# Recognition of a YchJ family protein by a minibinder

The target is a YchJ family protein from Actinomycetes, or possibly one domain of it.

Target sequence: MSHPTDPCPCGSGATLEQCCGPIIDGTRAAATAEELMRSRYSAFAVLRTDPGAHAHLLRSHHPRTRPESVRAVPGLEWSGLEVVETTGGHMGDETGTVTFRAHWRATIDGRTGVQTEQSRFERRGGRWVYTDGDVTEG

Starting binder sequence: QYHFFNRKGYYSMLRAFKDALFSEIKSKGLKSDEDIQRFLREYREDLRELFDAFPNPDELKEVLGIKTEFEKRIFRLIIEEVRR

Co-folded model of the target and the binder:
């Protein structure tokens, strides 16, 4: 498990325990779509070491599009997150989108890349869930 | 996982891993099966994870986008290394 006082992988400037940690372990619900998106990124970043990350990713994914399981990608490390834009997704909204850039590095040869996604979120039973998104490289 | 939030992103990242691995074989000038397998052995656990996710080699081959004769040769060597 990543240490609670480590910087949060999502790059908020807070520690894991002050930011995404409670959302990942289920003790606090994300208040906004952006908070949920950040927590899902952090869960992916700590998937190999945090036992709650897999469950969080499944629970926070809408059942219609949810995968059977979540797996880390071999030989890649997440190295940064930039939130580019949000539309809706506030505490009083029923839907929202978050556009973000996720940076990665391959450990094999050090190559780097960026995935950009416009992710869609909705409230389901009072909780934010991810539904789907449009992914581009670059 | 597929990475991020959906299957398309996950497959794209798997291809990035494959491209990095295959590119490194070329850049190191590895020619013989023995030299290539020695290199692949360093990544055996990562390679096993791919087969855990896609136990059918034909499906994994499609997901990774294996097309050229070079790539097919390396993929066969990967299978050998994972099965050791």

All structures here are predicted, and the binding outcomes are computed from them rather than measured.

## The interface helices and the N-terminal loop

Following the binder replacements Ser12 to Gln and Asp52 to Glu, the design is predicted to bind about as strongly as before. In the first helix, Ser12 donates a hydrogen bond to target Glu137, whereas Gln only rests against that residue. In the second, the longer Glu52 turns a marginal contact with target Arg71 into a salt bridge. The changes may cancel, or both may matter little. Neither is kept.

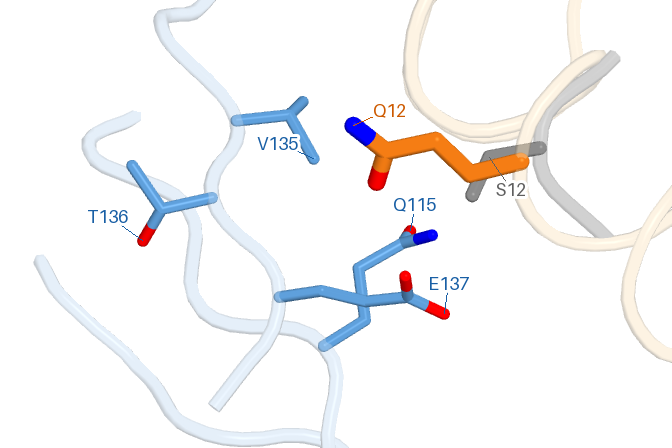
Binder Ser12 to Gln near target Gln115 and Glu137, with the old side chain in gray, the new one in orange and target residues in blue. These views use one predicted model apiece and draw its polar contacts as dashes; the text counts only contacts that most of the models share.

The short version for Ala20 to Arg with Leu50 to Gln: predicted binding is worse. Ala20, in the first helix, sits against target Arg111. Arg adds contact with target Ala106 and a salt bridge to Asp109, but brings its positive charge close to Arg111. In the second helix, Gln50 still meets target Pro74, now with a polar side chain. Either repulsion or a poorer nonpolar match could be responsible, and the starting design stands.

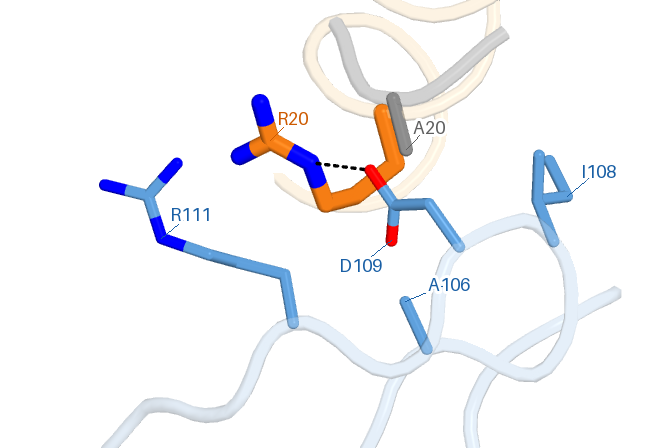
Binder Ala20 to Arg among target Ala106, Ile108, Asp109 and Arg111.

What the Tyr2 to Pro, Ala20 to Ser mutant does to predicted binding is essentially nothing. Tyr2, in the N-terminal loop, only grazes target Pro67 and Ser69 through Arg71, while Pro settles against Arg71. Ser20 trades the contact with target Arg111 for a hydrogen bond to Asp109, suggesting that a small polar residue is tolerated here. The pair is not adopted.

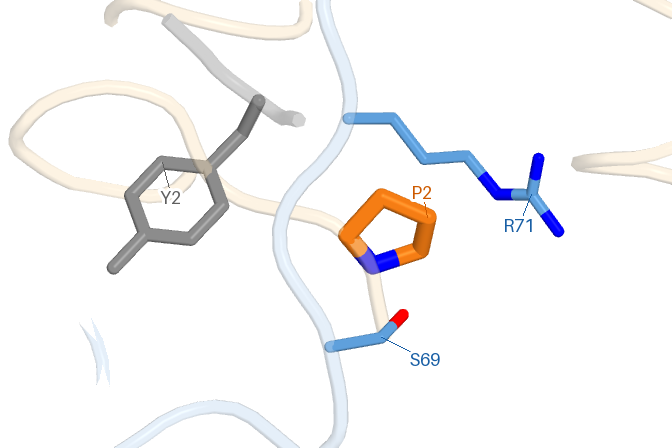
Binder Tyr2 to Pro near target Ser69 and Arg71, with the old binder overlaid on the new pose.

Replacing Tyr10 with Arg and Ala16 with Met, both in the first helix, renders the binder much less potent in the prediction. The ring of Tyr10 covers target Val73, which Arg hardly reaches. Met16 retains contact with target Trp104, but binder Met13 loses it, and Ala20 parts from target Arg111. Despite some gains elsewhere, the helix seems less well seated, through loss of the ring, crowding at position 16, or both. The mutant is dropped.

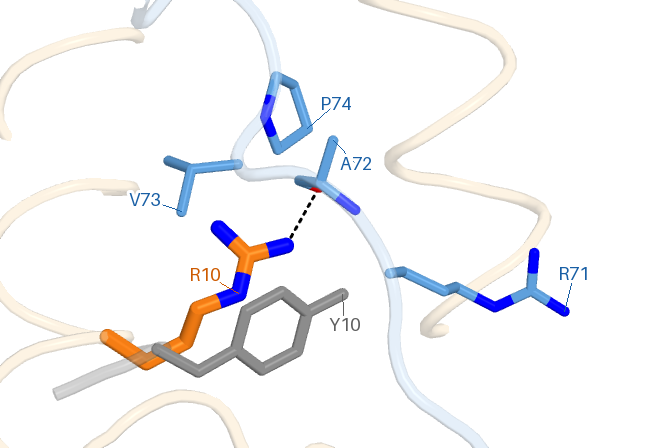
Binder Tyr10 to Arg beside target Arg71, Ala72, Val73 and Pro74.

In the Asn6 to His, Ala20 to Gln mutant, the modelled association is far weaker than in the best design so far. Asn6, in the loop, hydrogen-bonds to the backbone of target Gly133, whereas His leans on Val135. Gln20 still touches target Arg111, but binder Ala16 loses target Trp104. A longer residue at position 20 may disturb the helix, although His6 could also be the cause. Neither is retained.

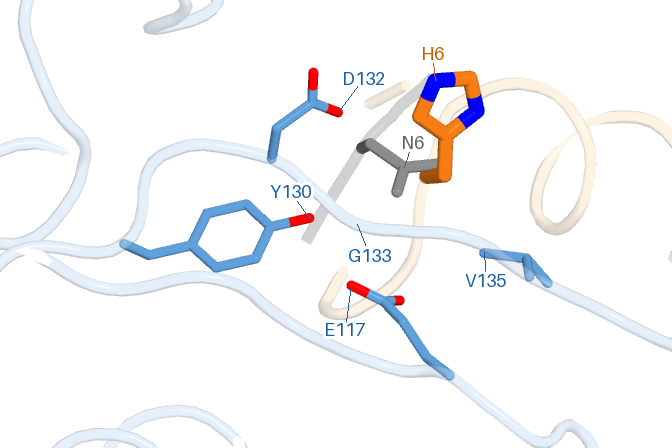
Binder Asn6 to His near target Glu117, Tyr130, Gly133 and Val135.

Taken together, Tyr43 to Leu and Asp52 to Trp appear neutral for predicted binding. Both lie in the second helix. Leu largely gives up the contact that Tyr43 makes with target Ile108, and Trp52, like Asp, only skims target Arg71. These positions seem peripheral, and the starting design remains in place.

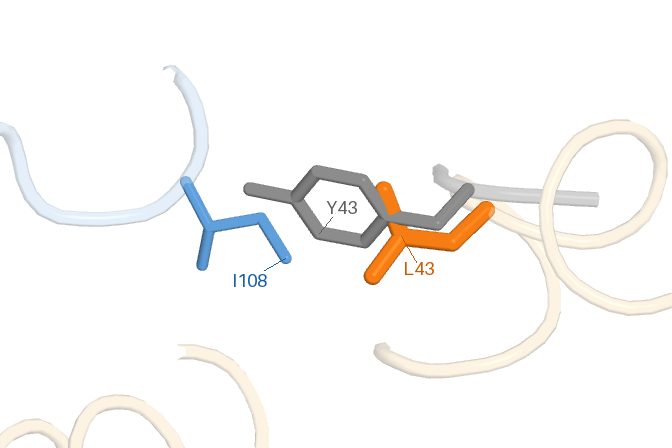
Binder Tyr43 to Leu beside target Ile108.

## Around target Pro74 and Ile108

Following Phe17 to Arg and Asp46 to Trp, the binder is expected to bind much more weakly. Phe17, in the first helix, lies across target Pro74, Gly75 and Ile108, and Asp46, in the second, also touches Pro74. The mutant cannot be placed reliably on the target, so its contacts are unknown. A charge on this nonpolar surface and a bulky indole nearby are both plausible liabilities. Both replacements are discarded.

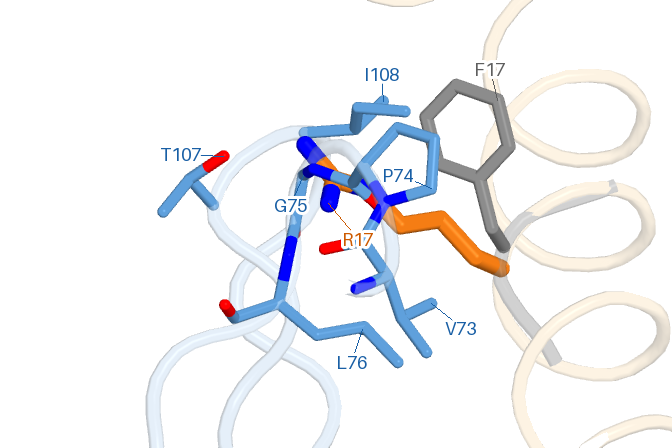
Binder Phe17 to Arg near target Pro74, Gly75 and Ile108, with the mutant overlaid on the earlier design's pose.

The short version for Glu24 to Thr with Glu42 to Leu: predicted binding is better. Glu24, in the first helix, touches target Ile108 but puts a negative charge near Asp109. Thr preserves the contact without the charge, and binder Ser12 also gains packing against target Glu137. Position 42, in the second helix, has no consistent contact in either form. Relief of repulsion is the likeliest explanation, though Leu42 may contribute indirectly. This mutant becomes the best design so far.

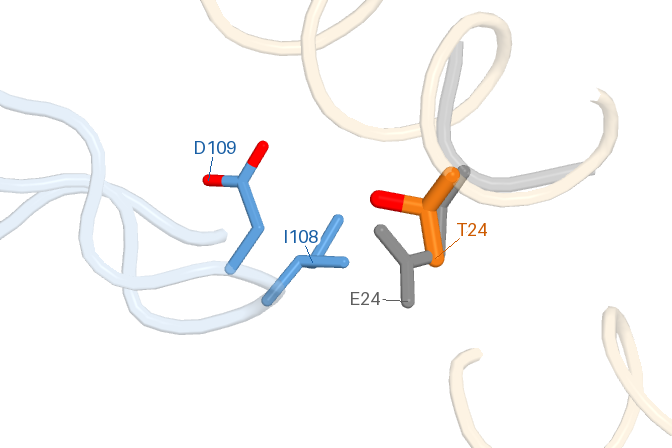
Binder Glu24 to Thr beside target Ile108 and Asp109.

## The N-terminal loop and the first helix

What the Phe4 to Asn, Asn6 to Thr mutant does to predicted binding, relative to the best design so far, is improve it. Of the loop contacts that Phe4 makes with target Phe44, Trp78 and Ala102, Asn keeps only Trp78. Asn6, which in the current design hydrogen-bonds to target Glu117, Tyr130 and the Gly133 backbone, gives way to a Thr nestled against Gly133 and Val135. Binder Ala53 also loses target Arg71. The contacts do not explain the gain, but both replacements are carried forward.

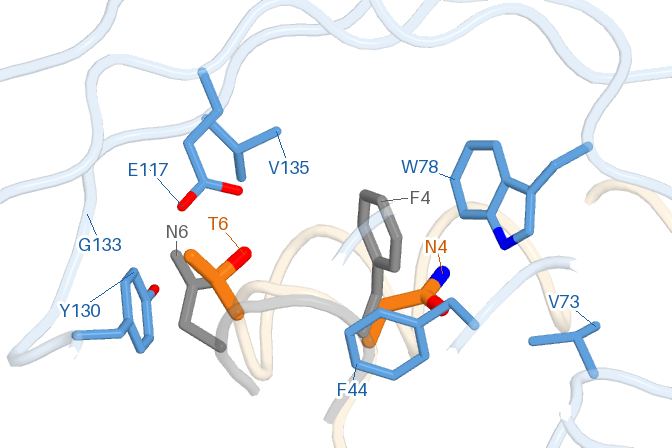
Binder Phe4 to Asn and Asn6 to Thr with target Phe44, Trp78, Tyr130, Gly133 and Val135.

Replacing Tyr2 with Pro and Met13 with Leu renders the binder more potent in the prediction. Pro2 stays against target Arg71 but lacks the hydrogen bond that Tyr makes in the current design. Leu13, in the first helix, occupies the same site as Met, formed by target Val73, Leu76, Trp78, Trp104 and Gln115. Binder Asn4 gains a hydrogen bond to the backbone of target Arg71, while Phe5 loses its backbone bond to target Tyr130. Pro and Leu are less flexible than their predecessors and may cost less to order on binding. The earlier neutral mutant containing Pro2 points toward Leu13, but it had a different background and partner replacement. Both are kept.

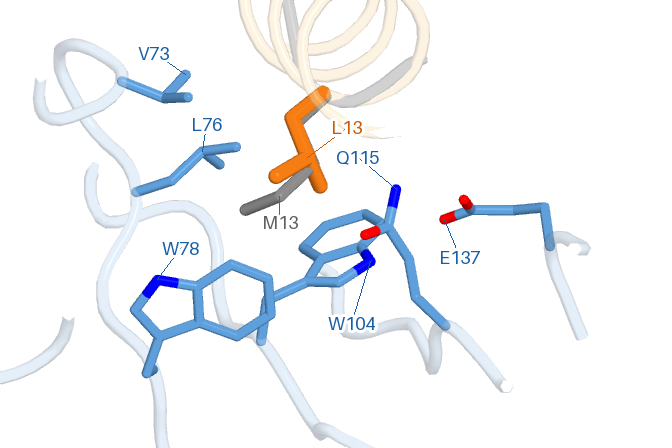
Binder Met13 to Leu among target Val73, Leu76, Trp78, Trp104 and Gln115.

In the Tyr10 to Phe, Ser12 to Ile mutant, the computed association is about as strong as in the best design so far. Phe10 still covers target Val73 and also reaches Arg71, which suggests that the ring matters more than the hydroxyl. Ile12 replaces the hydrogen bond to target Glu137 with simple contact, as Gln did. Neither is adopted.

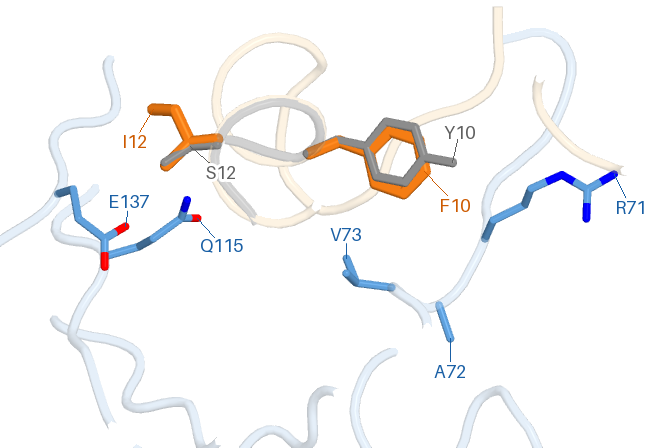
Binder Tyr10 to Phe and Ser12 to Ile near target Arg71, Val73 and Glu137.

## Around target Pro67 and Ser69

Taken as a pair, His3 to Met and Leu47 to Ala appear to leave predicted binding unchanged. His3, in the loop, rests on target Pro67 and pairs its backbone with those of Ser69 and Arg71. Met keeps all but the Ser69 bond. Position 47, in the second helix, makes no lasting contact either way. The pair is set aside.

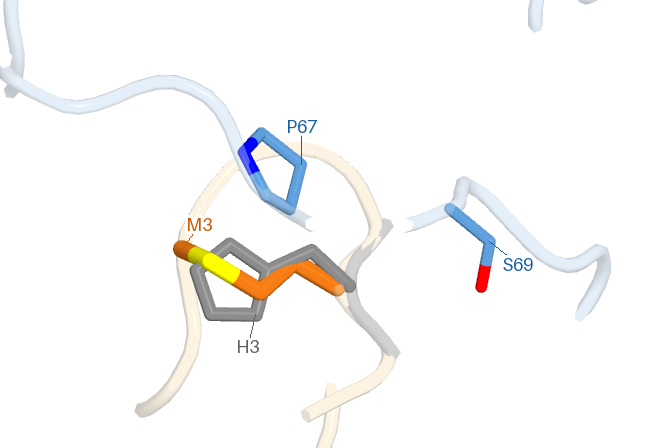
Binder His3 to Met beside target Pro67 and Ser69.

Following His3 to Met and Arg83 to Asn, the binder is predicted to bind about as well as before. Met3 again touches target Pro67, this time without either backbone bond, while binder Phe5 recovers its bond to target Tyr130. Position 83, in the fourth helix, makes no regular contact. The loop seems able to exchange one backbone bond for another, and the best design so far is unchanged.

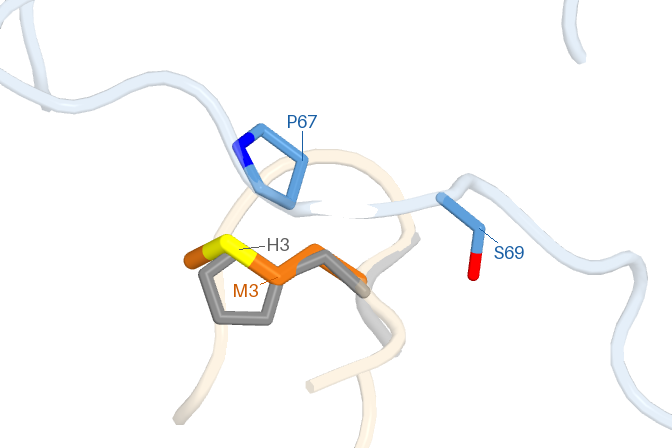
Binder His3 to Met with target Pro67 and Ser69.

The short version for His3 to Arg with Gly9 to His: predicted binding is far worse. Arg3 leaves target Pro67 and merely brushes Thr65, and binder Pro2 and Asn4 both lose target Arg71. In the first helix, His9 keeps the backbone bond that Gly makes to target Gln115, adding a further hydrogen bond and contacts with Gln115 and Val135. Since Met3 can shed its backbone bonds at no apparent cost, the broader displacement of the loop is the likelier problem, whether caused by Arg3 or by new bulk at position 9. The mutant is dropped.

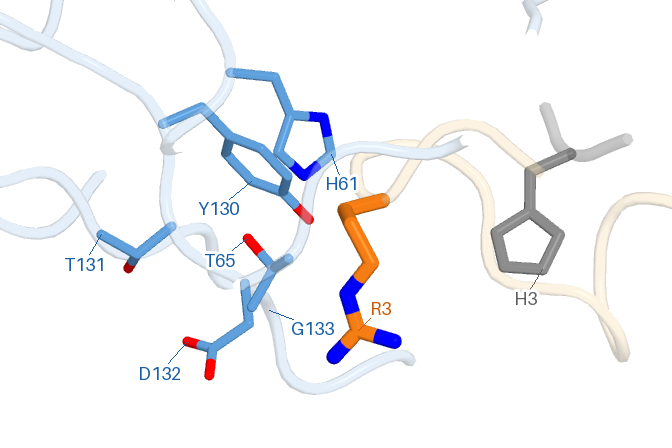
Binder His3 to Arg near target His61, Thr65 and Tyr130, with the old binder overlaid on the new pose.

## Around target Val73 and Trp78

What the Leu13 to Phe, Ala53 to Val mutant does to predicted binding is reduce it sharply. Phe13 loses target Trp78 and Gln115 and meets Gly75 and Ala106 instead. In the second helix, Val53 touches target Pro74 where Ala touched Arg71. The whole binder shifts, taking Pro2, His3 and Asn4 away from target Arg71, Pro67 and Phe44, respectively. The rigid ring may not fit a site that accepts Met and Leu, although Val53 could also drive the shift. Neither is kept.

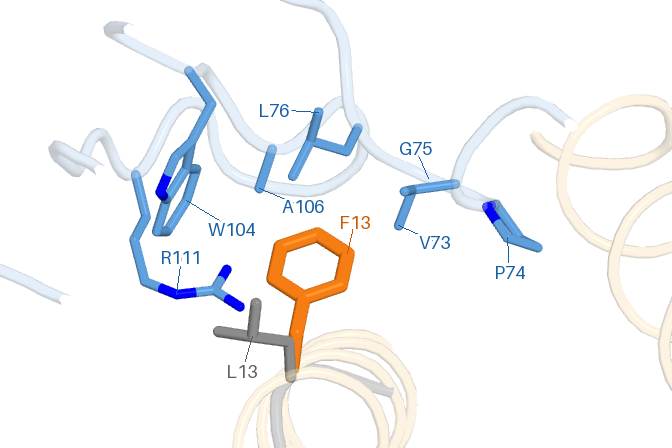
Binder Leu13 to Phe near target Val73, Leu76, Trp104 and Ala106, with the old binder overlaid on the new pose.

Replacing Asn4 with Met and Ala20 with Lys renders the binder much less potent in the prediction. Met4 touches target Phe44, Val73 and Trp78, but loses the hydrogen bond from Asn to the Arg71 backbone. Lys20 reaches target Ile108 while placing a positive charge near Arg111, and binder Ser23 loses its hydrogen bond to that arginine. The result fits the other long side chains at position 20, though the lost Asn4 bond may share the blame. Both are discarded.

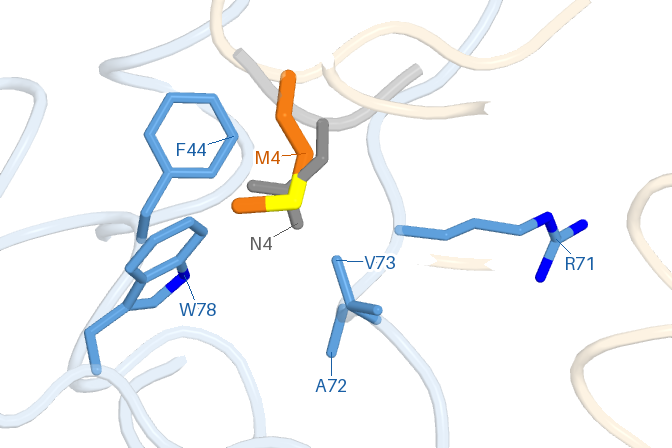
Binder Asn4 to Met among target Phe44, Arg71, Val73 and Trp78.

## What the target asks of a binder

The best design overall carries Tyr2 to Pro, Phe4 to Asn, Asn6 to Thr, Met13 to Leu, Glu24 to Thr and Glu42 to Leu. It is predicted to bind far better than the starting design, with a confidently modelled interface.

Final binder sequence: QPHNFTRKGYYSLLRAFKDALFSTIKSKGLKSDEDIQRFLRLYREDLRELFDAFPNPDELKEVLGIKTEFEKRIFRLIIEEVRR

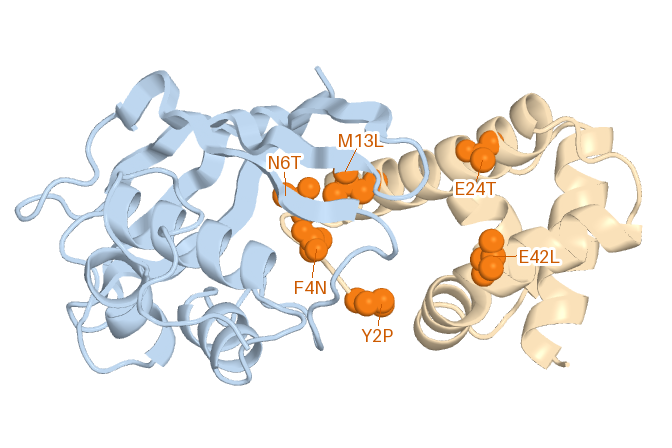
The final complex, with the target in pale blue, the binder in pale orange and side chains that differ from the start as orange spheres.

Because every mutant carries two replacements, preferences at single positions are inferences. The predictions favor a nonpolar center on the binder's first helix: an aliphatic Leu13 in the site lined by target Trp78 and Trp104, an aromatic ring at position 10 over target Val73, and Phe17 against target Pro74 and Gly75. They favor small residues alongside, with Gly9 at target Gln115, Ala16 at target Trp104, and Ala or Ser at position 20 near target Arg111. Position 24, beside target Asp109, appears better left uncharged.

In the loop, the favored combination is Pro2, Asn4 and Thr6. These flank Phe5, never varied, which lies among target Tyr41, Phe44, Trp78 and Phe100. Binder positions 12, 43, 47, 52 and 83 seem tolerant, and position 3 accepts His or Met.

The predictions argue against Arg at binder positions 3, 10 or 17, an aromatic ring at 13, added bulk at 9 or 16, and long or positively charged side chains at 20. They give little reward for extra contacts that come at the expense of how the loop and first helix sit on the target.